Tuning a minibinder against a Hyphomicrobiales methyltransferase

A phenylalanine on a helix of the target, a methyltransferase from Hyphomicrobiales, is the landmark of this binding site. Leucines and basic residues surround it, and polar strands and loops lie nearby. The binder is a helical miniprotein of 90 residues. All structures and outcomes described here are computed, with each interface judged from a prediction and nothing measured.

Target sequence, possibly one domain of the protein: MLERIGKPEYASLSEHSAEMILLLEQILQNNGDPQIAEVGVGIGATSVKIAEKLANRGQLYLFDFNHNVAQLGDDLKALGFTNLRLHGSSKHTYDSYTWQLLKLAKFHQRLSPHGFFDLIYLDGAHTFIHDVGSTALCKKLVKPGGYLLMDDYNWTFNTSPTMNPEKMPQVATWYSQEQLETPHIKLVCEALLDGDPEFERDYLDGRVSPRRALYRKRARQQS

Starting binder: GKKLTFDDVALFQAFVKLMVQYIEDNKITDHDNEDNMNAAREYALKELKKQGVSDDDLQKLTEYHNDMMYDLGGGQEVYEFMEDQVRANQ

A model of the two together, with the target as the first chain:
Amino acid sequence: MLERIGKPEYASLSEHSAEMILLLEQILQNNGDPQIAEVGVGIGATSVKIAEKLANRGQLYLFDFNHNVAQLGDDLKALGFTNLRLHGSSKHTYDSYTWQLLKLAKFHQRLSPHGFFDLIYLDGAHTFIHDVGSTALCKKLVKPGGYLLMDDYNWTFNTSPTMNPEKMPQVATWYSQEQLETPHIKLVCEALLDGDPEFERDYLDGRVSPRRALYRKRARQQS
Amino acid sequence: GKKLTFDDVALFQAFVKLMVQYIEDNKITDHDNEDNMNAAREYALKELKKQGVSDDDLQKLTEYHNDMMYDLGGGQEVYEFMEDQVRANQ
Repeated sequence: MLERIGKPEYASLSEHSAEMILLLEQILQNNGDPQIAEVGVGIGATSVKIAEKLANRGQLYLFDFNHNVAQLGDDLKALGFTNLRLHGSSKHTYDSYTWQLLKLAKFHQRLSPHGFFDLIYLDGAHTFIHDVGSTALCKKLVKPGGYLLMDDYNWTFNTSPTMNPEKMPQVATWYSQEQLETPHIKLVCEALLDGDPEFERDYLDGRVSPRRALYRKRARQQS
Repeated sequence: GKKLTFDDVALFQAFVKLMVQYIEDNKITDHDNEDNMNAAREYALKELKKQGVSDDDLQKLTEYHNDMMYDLGGGQEVYEFMEDQVRANQ
């Protein structure tokens, strides 16, 4: 899997999320044992950088299709990384990382009811169908003082180079015109995060990212 | 002092901590063996009973353990989940 990074046929998947790595560096300054989740791994371009930065500290939770996380897990173990938790889903239409997050949330409710993860990077399907539920679950799963990083903040079907209606006409039978024009993750953030007093919008190095939105869950006891 | 009950997060954290302590102290590595995980559960329940936890709440913890074994995919996944909880709450 990792041998694909940098090959021409994988060019769009080969660039790691620099904002994720910078944020992880900040977390590691004050926490040498963080709990990290990457939801959506693709070919592992970001995952390998996270594993390198952690250097077997903490735990790295990886969510994607079963085949992808299994192969990525094998490749990362071959590089000497052992701090991995693999959460695979089938390719059935309604199976996804949301199902795995839901099962984890069931048991975390009794052990860590205010949250568990220091950082959740949601880089999944970028549609409201998957990510309304996933965001709601991630809000519960991230610990006070922890971070939720939302990928594809401004992505739309209409602006997608691969999924726009000219290249993929069937999307117009799945989604309304309004839904094809709308950035789904931005709307999810506006509806579930921007108005929630438990969360605050944050900015890595004071910059507004056009691709990613960063949120911090407020600390419950500020001393 | 105050007895921990099923409504207390601290009861679940103590249960999981005791299970992990038993597994690690006895150098149990075959976590997919249900007898091994059940032995860890019974140890934890026995220790919590000594601390005054009611039989009703011990039974609810047994059900919680059984649910984890079913929903998380087996003993290895349950051990990993519990270990991560113990590390995160230190």

That phenylalanine is the target's Phe107, and the binder's third and fourth helices gather around it. The binder's first helix lies against target Arg110 and Leu111, while the fourth also reaches target Tyr61, Arg85 and Phe116. Each round mutates the binder and compares the result with the baseline, the best design so far.

Round 1. The mutation is Asp84Asn, in the fourth helix, where the aspartate rests on target Gln59, hydrogen-bonds to Tyr61 and forms a salt bridge with Arg85. The change is predicted to weaken binding and is dropped. Asparagine reaches the same partners, but the salt bridge becomes a neutral hydrogen bond. Since the side chains are so alike in shape, the missing charge is the likely cause.

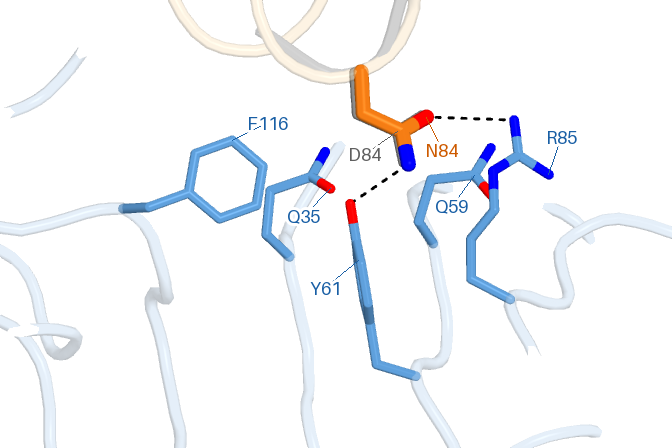
Asp84Asn near target Gln59, Tyr61 and Arg85, with the old side chain gray, the new one orange and target residues blue. In every panel, a dashed line is a polar contact in that particular model; the text counts only contacts that most of the models share.

Round 2. Phe12His replaces a first-helix ring that lies against target Arg110 and Leu111. Predicted affinity rises, and His12 joins the baseline. Histidine touches the same residues, while binder Asp7 gains a salt bridge with Arg110 and binder Arg87 settles against target Asp33. A smaller, more polar ring may suit the arginine's surroundings, though its own contacts do not explain the gain.

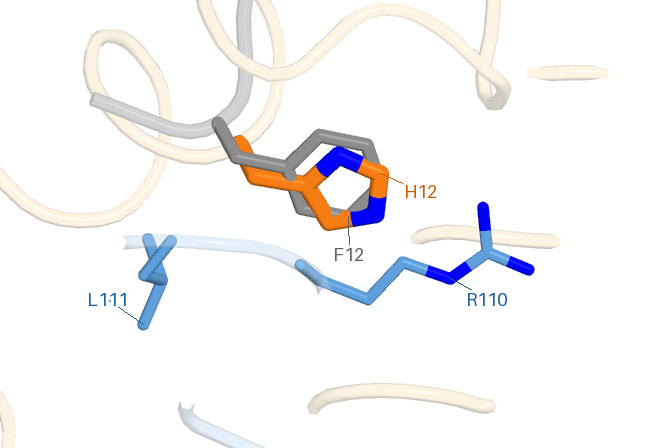
Phe12His beside target Arg110 and Leu111.

Round 3. Asp84Pro and Asn89Ile come together in the fourth helix. Asp84 holds its polar links to target Tyr61 and Arg85, whereas Asn89 only grazes target Leu111 and Ser112. The pair comes out behind in the prediction and is set aside. Pro84 touches only target Phe116, and Ile89 finds no lasting partner. At the other end of the binder, Asp8 replaces Asp7 opposite Arg110, and Phe6 and Val9 lose some packing. The broken polar links and proline's tendency to disrupt helices are plausible causes, but neither mutation is tested alone.

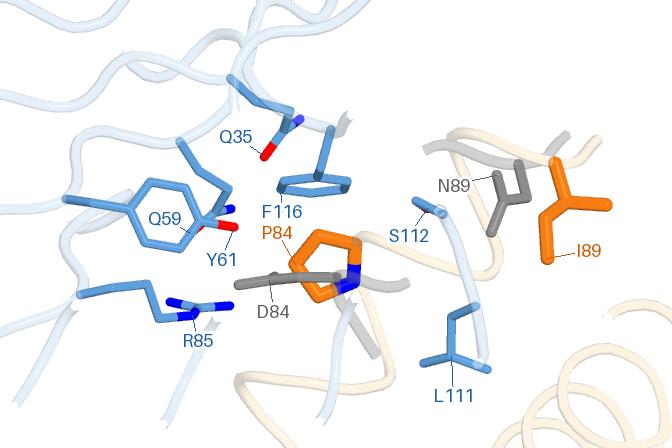
Asp84Pro and Asn89Ile, with target Tyr61, Arg85, Leu111, Ser112 and Phe116.

Round 4. In the third helix, Asp71Tyr changes a residue that pairs with target Lys106, touches Phe107 and hydrogen-bonds through its backbone to Lys103. The mutation is expected to help and is carried forward. Tyrosine keeps the backbone bond and lies against both lysines and Phe107, while binder Asp67 also comes up against Lys106. Lysine has a long hydrocarbon stem beneath its charge, and covering such stems with a ring probably repays the lost salt bridge.

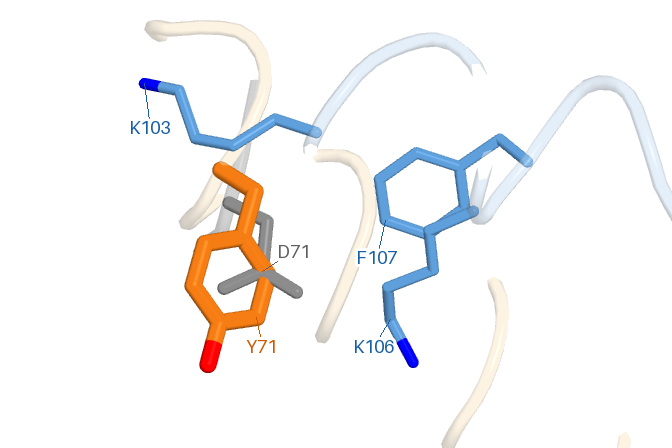
Asp71Tyr among target Lys103, Lys106 and Phe107.

Round 5. Arg87His alters a fourth-helix residue that forms a salt bridge with target Asp33. Predicted affinity is essentially unchanged, so the baseline keeps arginine. Histidine hydrogen-bonds to Asp33 and rests against it, which apparently serves about as well as the charge pair.

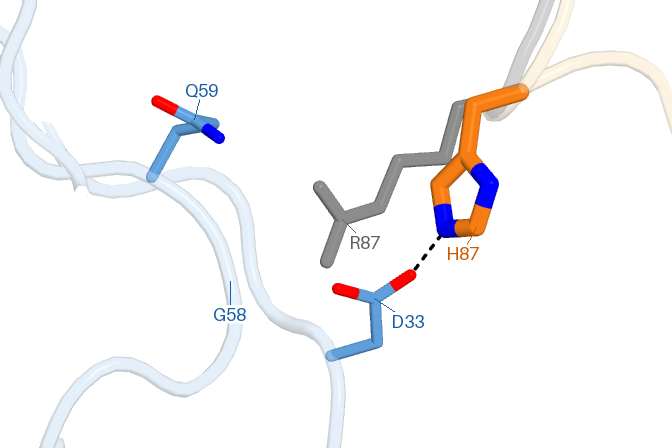
Arg87His near target Asp33, Gly58 and Gln59.

Round 6. This round combines Asp67Glu in the third helix with Ala88Val in the fourth. Asp67 touches target Phe107 and by now forms a salt bridge with Lys106, and Ala88 sits on target Phe116. Together they are predicted to strengthen binding, and both enter the baseline. Glu67 preserves the salt bridge and the Phe107 contact, Val88 extends to target Gln35 as well as Phe116, and binder Asn89 gains a hydrogen bond to target Ser112. Glutamate generally suits a helix better than aspartate, and valine fills more space than alanine, so either could contribute.

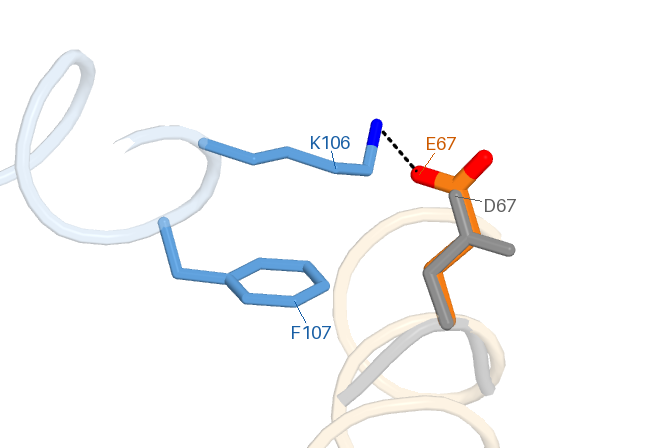
Asp67Glu beside target Lys106 and Phe107.

Round 7. The mutations are Leu72Phe and Gln85Ile. Leu72, in the third helix, touches target Phe107. Gln85, in the fourth, hydrogen-bonds to target His108 and Ser112 and lies on Leu111 and Phe116. This variant comes out ahead in the prediction and becomes the baseline. Phe72 spans target Leu104 and Phe107, Ile85 stays on Leu111 and Phe116, and binder Tyr64 now reaches Leu111. The glutamine's hydrogen bonds disappear, as does the one from binder Asn89. Better nonpolar coverage seems to outweigh these losses, although the credit cannot be divided between the mutations.

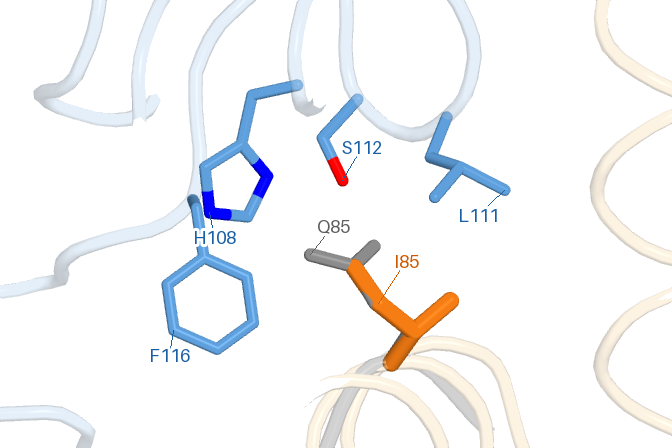
Gln85Ile amid target His108, Leu111, Ser112 and Phe116.

Round 8. Tyr64Gln replaces a third-helix residue that hydrogen-bonds to the backbone of target Phe107 and packs against Phe107, Arg110 and Leu111. The swap is expected to hurt, and tyrosine stays. Glutamine retains only the packing with Phe107, and binder Val9 slips off Leu111. A flexible amide probably cannot reproduce the broad ring and well-placed hydroxyl.

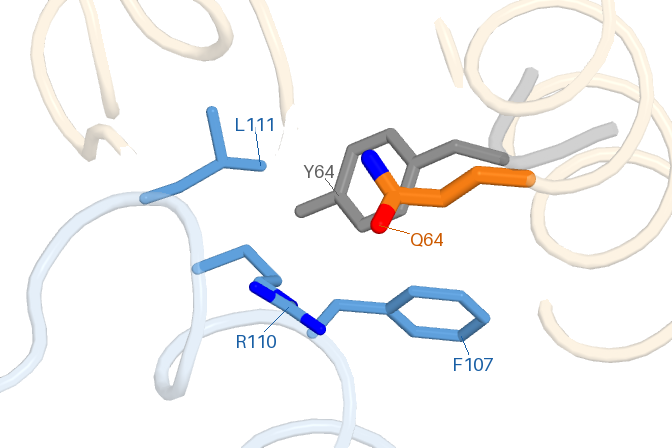
Tyr64Gln facing target Phe107, Arg110 and Leu111.

Round 9. Next is Asp84Ile, at an aspartate that in this baseline hydrogen-bonds to target Gln59 and Tyr61 and pairs with Arg85. Predicted affinity falls sharply, and the baseline stands. Isoleucine leans on target Gln59 and Phe116 but makes none of the polar bonds, and Arg85 trades its salt bridge with binder Glu83 for one with Glu80. As in round 1, this spot appears to need a carboxylate, and nonpolar contact is a poor substitute.

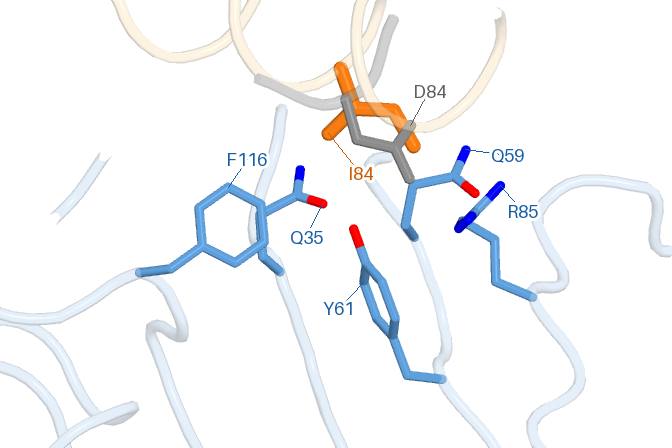
Asp84Ile with target Gln59, Tyr61, Arg85 and Phe116.

Round 10. Tyr64Phe is paired with Val88Leu. Tyr64 bonds to the target backbone at Phe107 and covers Phe107, Arg110 and Leu111, while Val88 touches target Gln35 and Phe116. The combination is predicted to weaken binding greatly and is not kept. Phe64 preserves the packing but has no hydroxyl for the hydrogen bond, Leu88 loses Gln35, and binder Asp7 loses its salt bridge with Arg110. A role for the hydroxyl would fit round 8, but the leucine may be just as responsible.

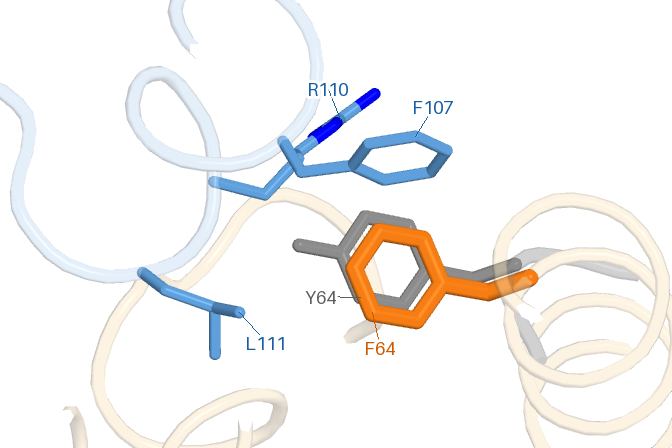
Tyr64Phe next to target Phe107, Arg110 and Leu111.

Round 11. Arg87Lys and Val88Pro change neighbors in the fourth helix. Arg87 pairs with target Asp33 and now also hydrogen-bonds to the backbone of Gly58, and Val88 lies on target Gln35 and Phe116. The variant comes out far behind in the prediction and is discarded. Lys87 holds no stable contact, and Pro88 merely brushes Asp33 and Gln35. Proline may distort the end of the helix and dislodge both positions, though its effect is not isolated.

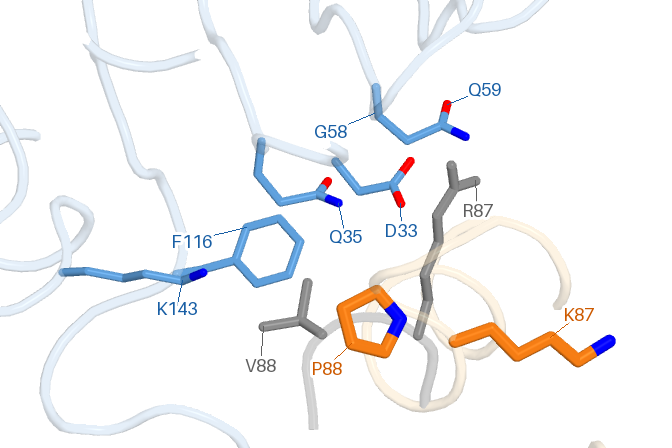
Arg87Lys and Val88Pro near target Asp33, Gln35, Gly58 and Phe116.

Round 12. His12Ile revisits the first-helix position that touches target Arg110 and Leu111. It is expected to hurt considerably, so histidine remains. Isoleucine touches both residues too, but binder Val9 loses contact with them and binder Asp7 no longer pairs with Arg110. Taken with round 2, this suggests that position 12 matters through how it seats its neighbors, with a small polar ring doing best among the side chains tried.

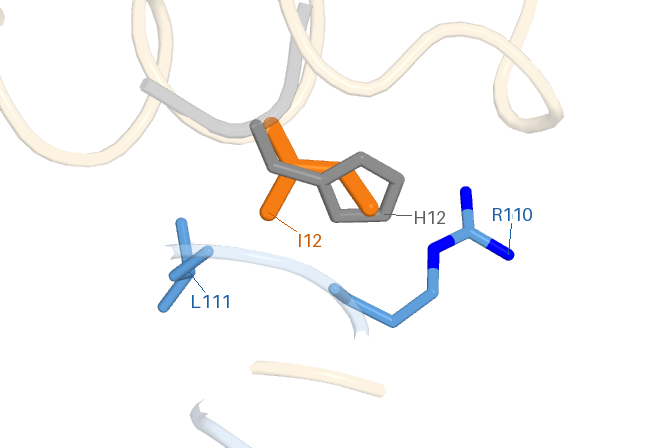
His12Ile against target Arg110 and Leu111.

Round 13. Glu80Leu accompanies Arg87Lys, both in the fourth helix. Glu80 rests against target Arg85, and Arg87 links to target Asp33 and the Gly58 backbone. Predicted affinity falls, and neither mutation is retained. Leu80 still touches Arg85, and Lys87 keeps the salt bridge but lacks the backbone bond. That loss may matter, although histidine did without such a bond at no evident cost in the earlier design of round 5. Removing a negative charge beside Arg85 is another possible cause.

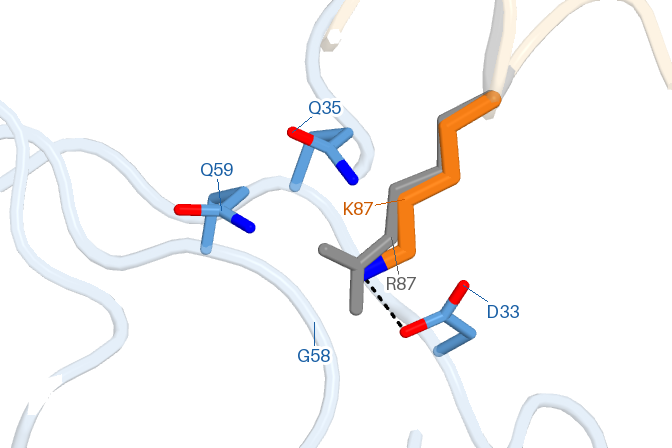
Arg87Lys near target Asp33 and Gly58.

Round 14. The pair is Val9Trp and Phe72Thr. Val9, in the first helix, nestles against target Arg110, Leu111 and Pro113, and Phe72 covers target Leu104 and Phe107. These mutations are predicted to weaken binding severely, and the baseline is unchanged. The prediction cannot place this binder reliably, so there are no new contacts to interpret. Tryptophan might crowd a spot sized for valine, and threonine might leave a nonpolar patch bare, but both ideas are conjecture.

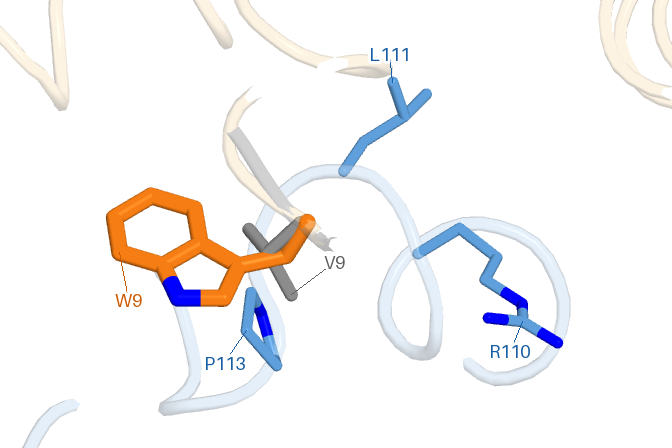
Val9Trp with target Arg110, Leu111 and Pro113.

Round 15. Asp84Lys and Ile85Leu are made together. Asp84 bonds to target Gln59, Tyr61 and Arg85, and Ile85 sits on target Leu111 and Phe116. Predicted affinity falls steeply, and both are rejected. Again the model settles on no trustworthy arrangement of the complex. A positive lysine facing Arg85 would be expected to repel it, in keeping with the other results at position 84, while the leucine's share is unknown.

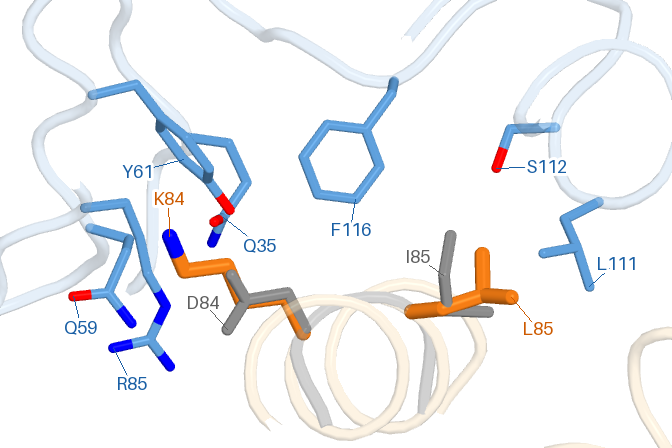
Asp84Lys and Ile85Leu, overlaid on the earlier design's pose, near target Tyr61, Arg85, Leu111 and Phe116.

Round 16. Glu80Gln and Asp84Phe replace the glutamate lying against target Arg85 and the aspartate bonded to target Gln59, Tyr61 and Arg85. The result is far behind in the prediction and is not adopted. Gln80 has no consistent partner, and Phe84 meets the rings of target Tyr61, Phe116 and Phe117. Despite small gains elsewhere, binder Val9, His12 and Val16 all lose touch with target Leu111. The lost acids probably cost more than the aromatic contacts return, and the bulky ring may also shift the binder.

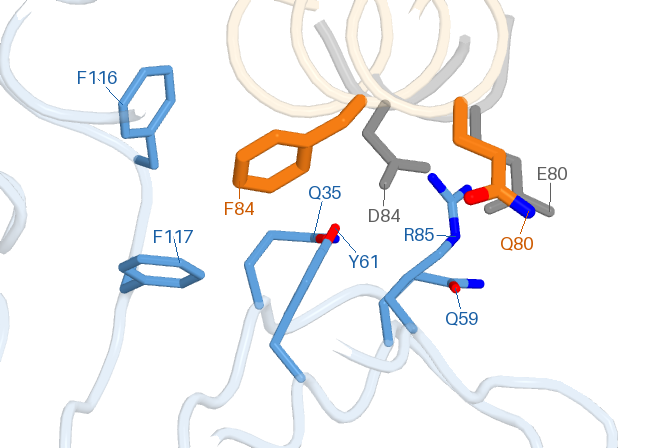
Glu80Gln and Asp84Phe, with target Tyr61, Arg85, Phe116 and Phe117.

The best design is the baseline from round 7, carrying Phe12His, Asp67Glu, Asp71Tyr, Leu72Phe, Gln85Ile and Ala88Val. It comes out far ahead of the starting binder in the prediction, and its interface is modelled with confidence.

Final binder: GKKLTFDDVALHQAFVKLMVQYIEDNKITDHDNEDNMNAAREYALKELKKQGVSDDDLQKLTEYHNEMMYYFGGGQEVYEFMEDIVRVNQ

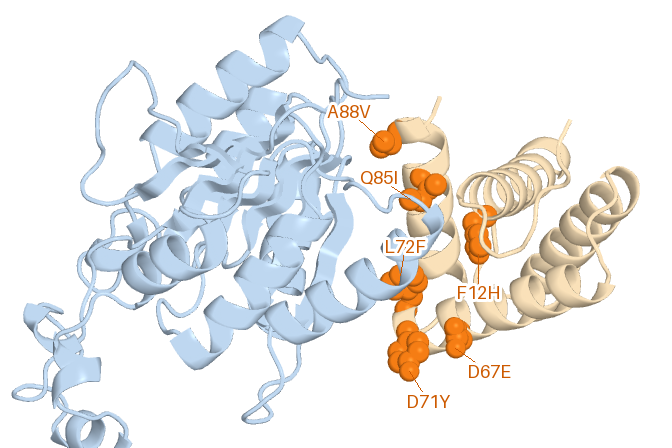
The final complex, with the target pale blue, the binder pale orange and side chains that differ from the start as orange spheres.

For this target, the predictions favor broad nonpolar coverage of Leu104, Phe107, Leu111 and Phe116. The binder supplies it with aromatic rings at 64, 72 and 81, methionine at 68, and compact branched side chains at 9, 16, 85 and 88. Of these, positions 16, 68 and 81 are never varied, and 9, 72, 85 and 88 change only in pairs, so their individual preferences are less certain. Tyrosine is favored at binder position 64, where it bonds to the target backbone, and at 71, where it covers the target's lysine stems. Histidine is preferred at 12.

Around this core, the predictions favor matching the target's charges: binder Asp84 with Arg85 most clearly, supported by Glu83, along with Glu67 for Lys106, Asp7 for Arg110, and arginine or histidine at 87 for Asp33. They argue against giving up the carboxylate at 84 or putting glutamine at 64 or isoleucine at 12, and, more tentatively, against proline in the fourth helix or a large ring at 9.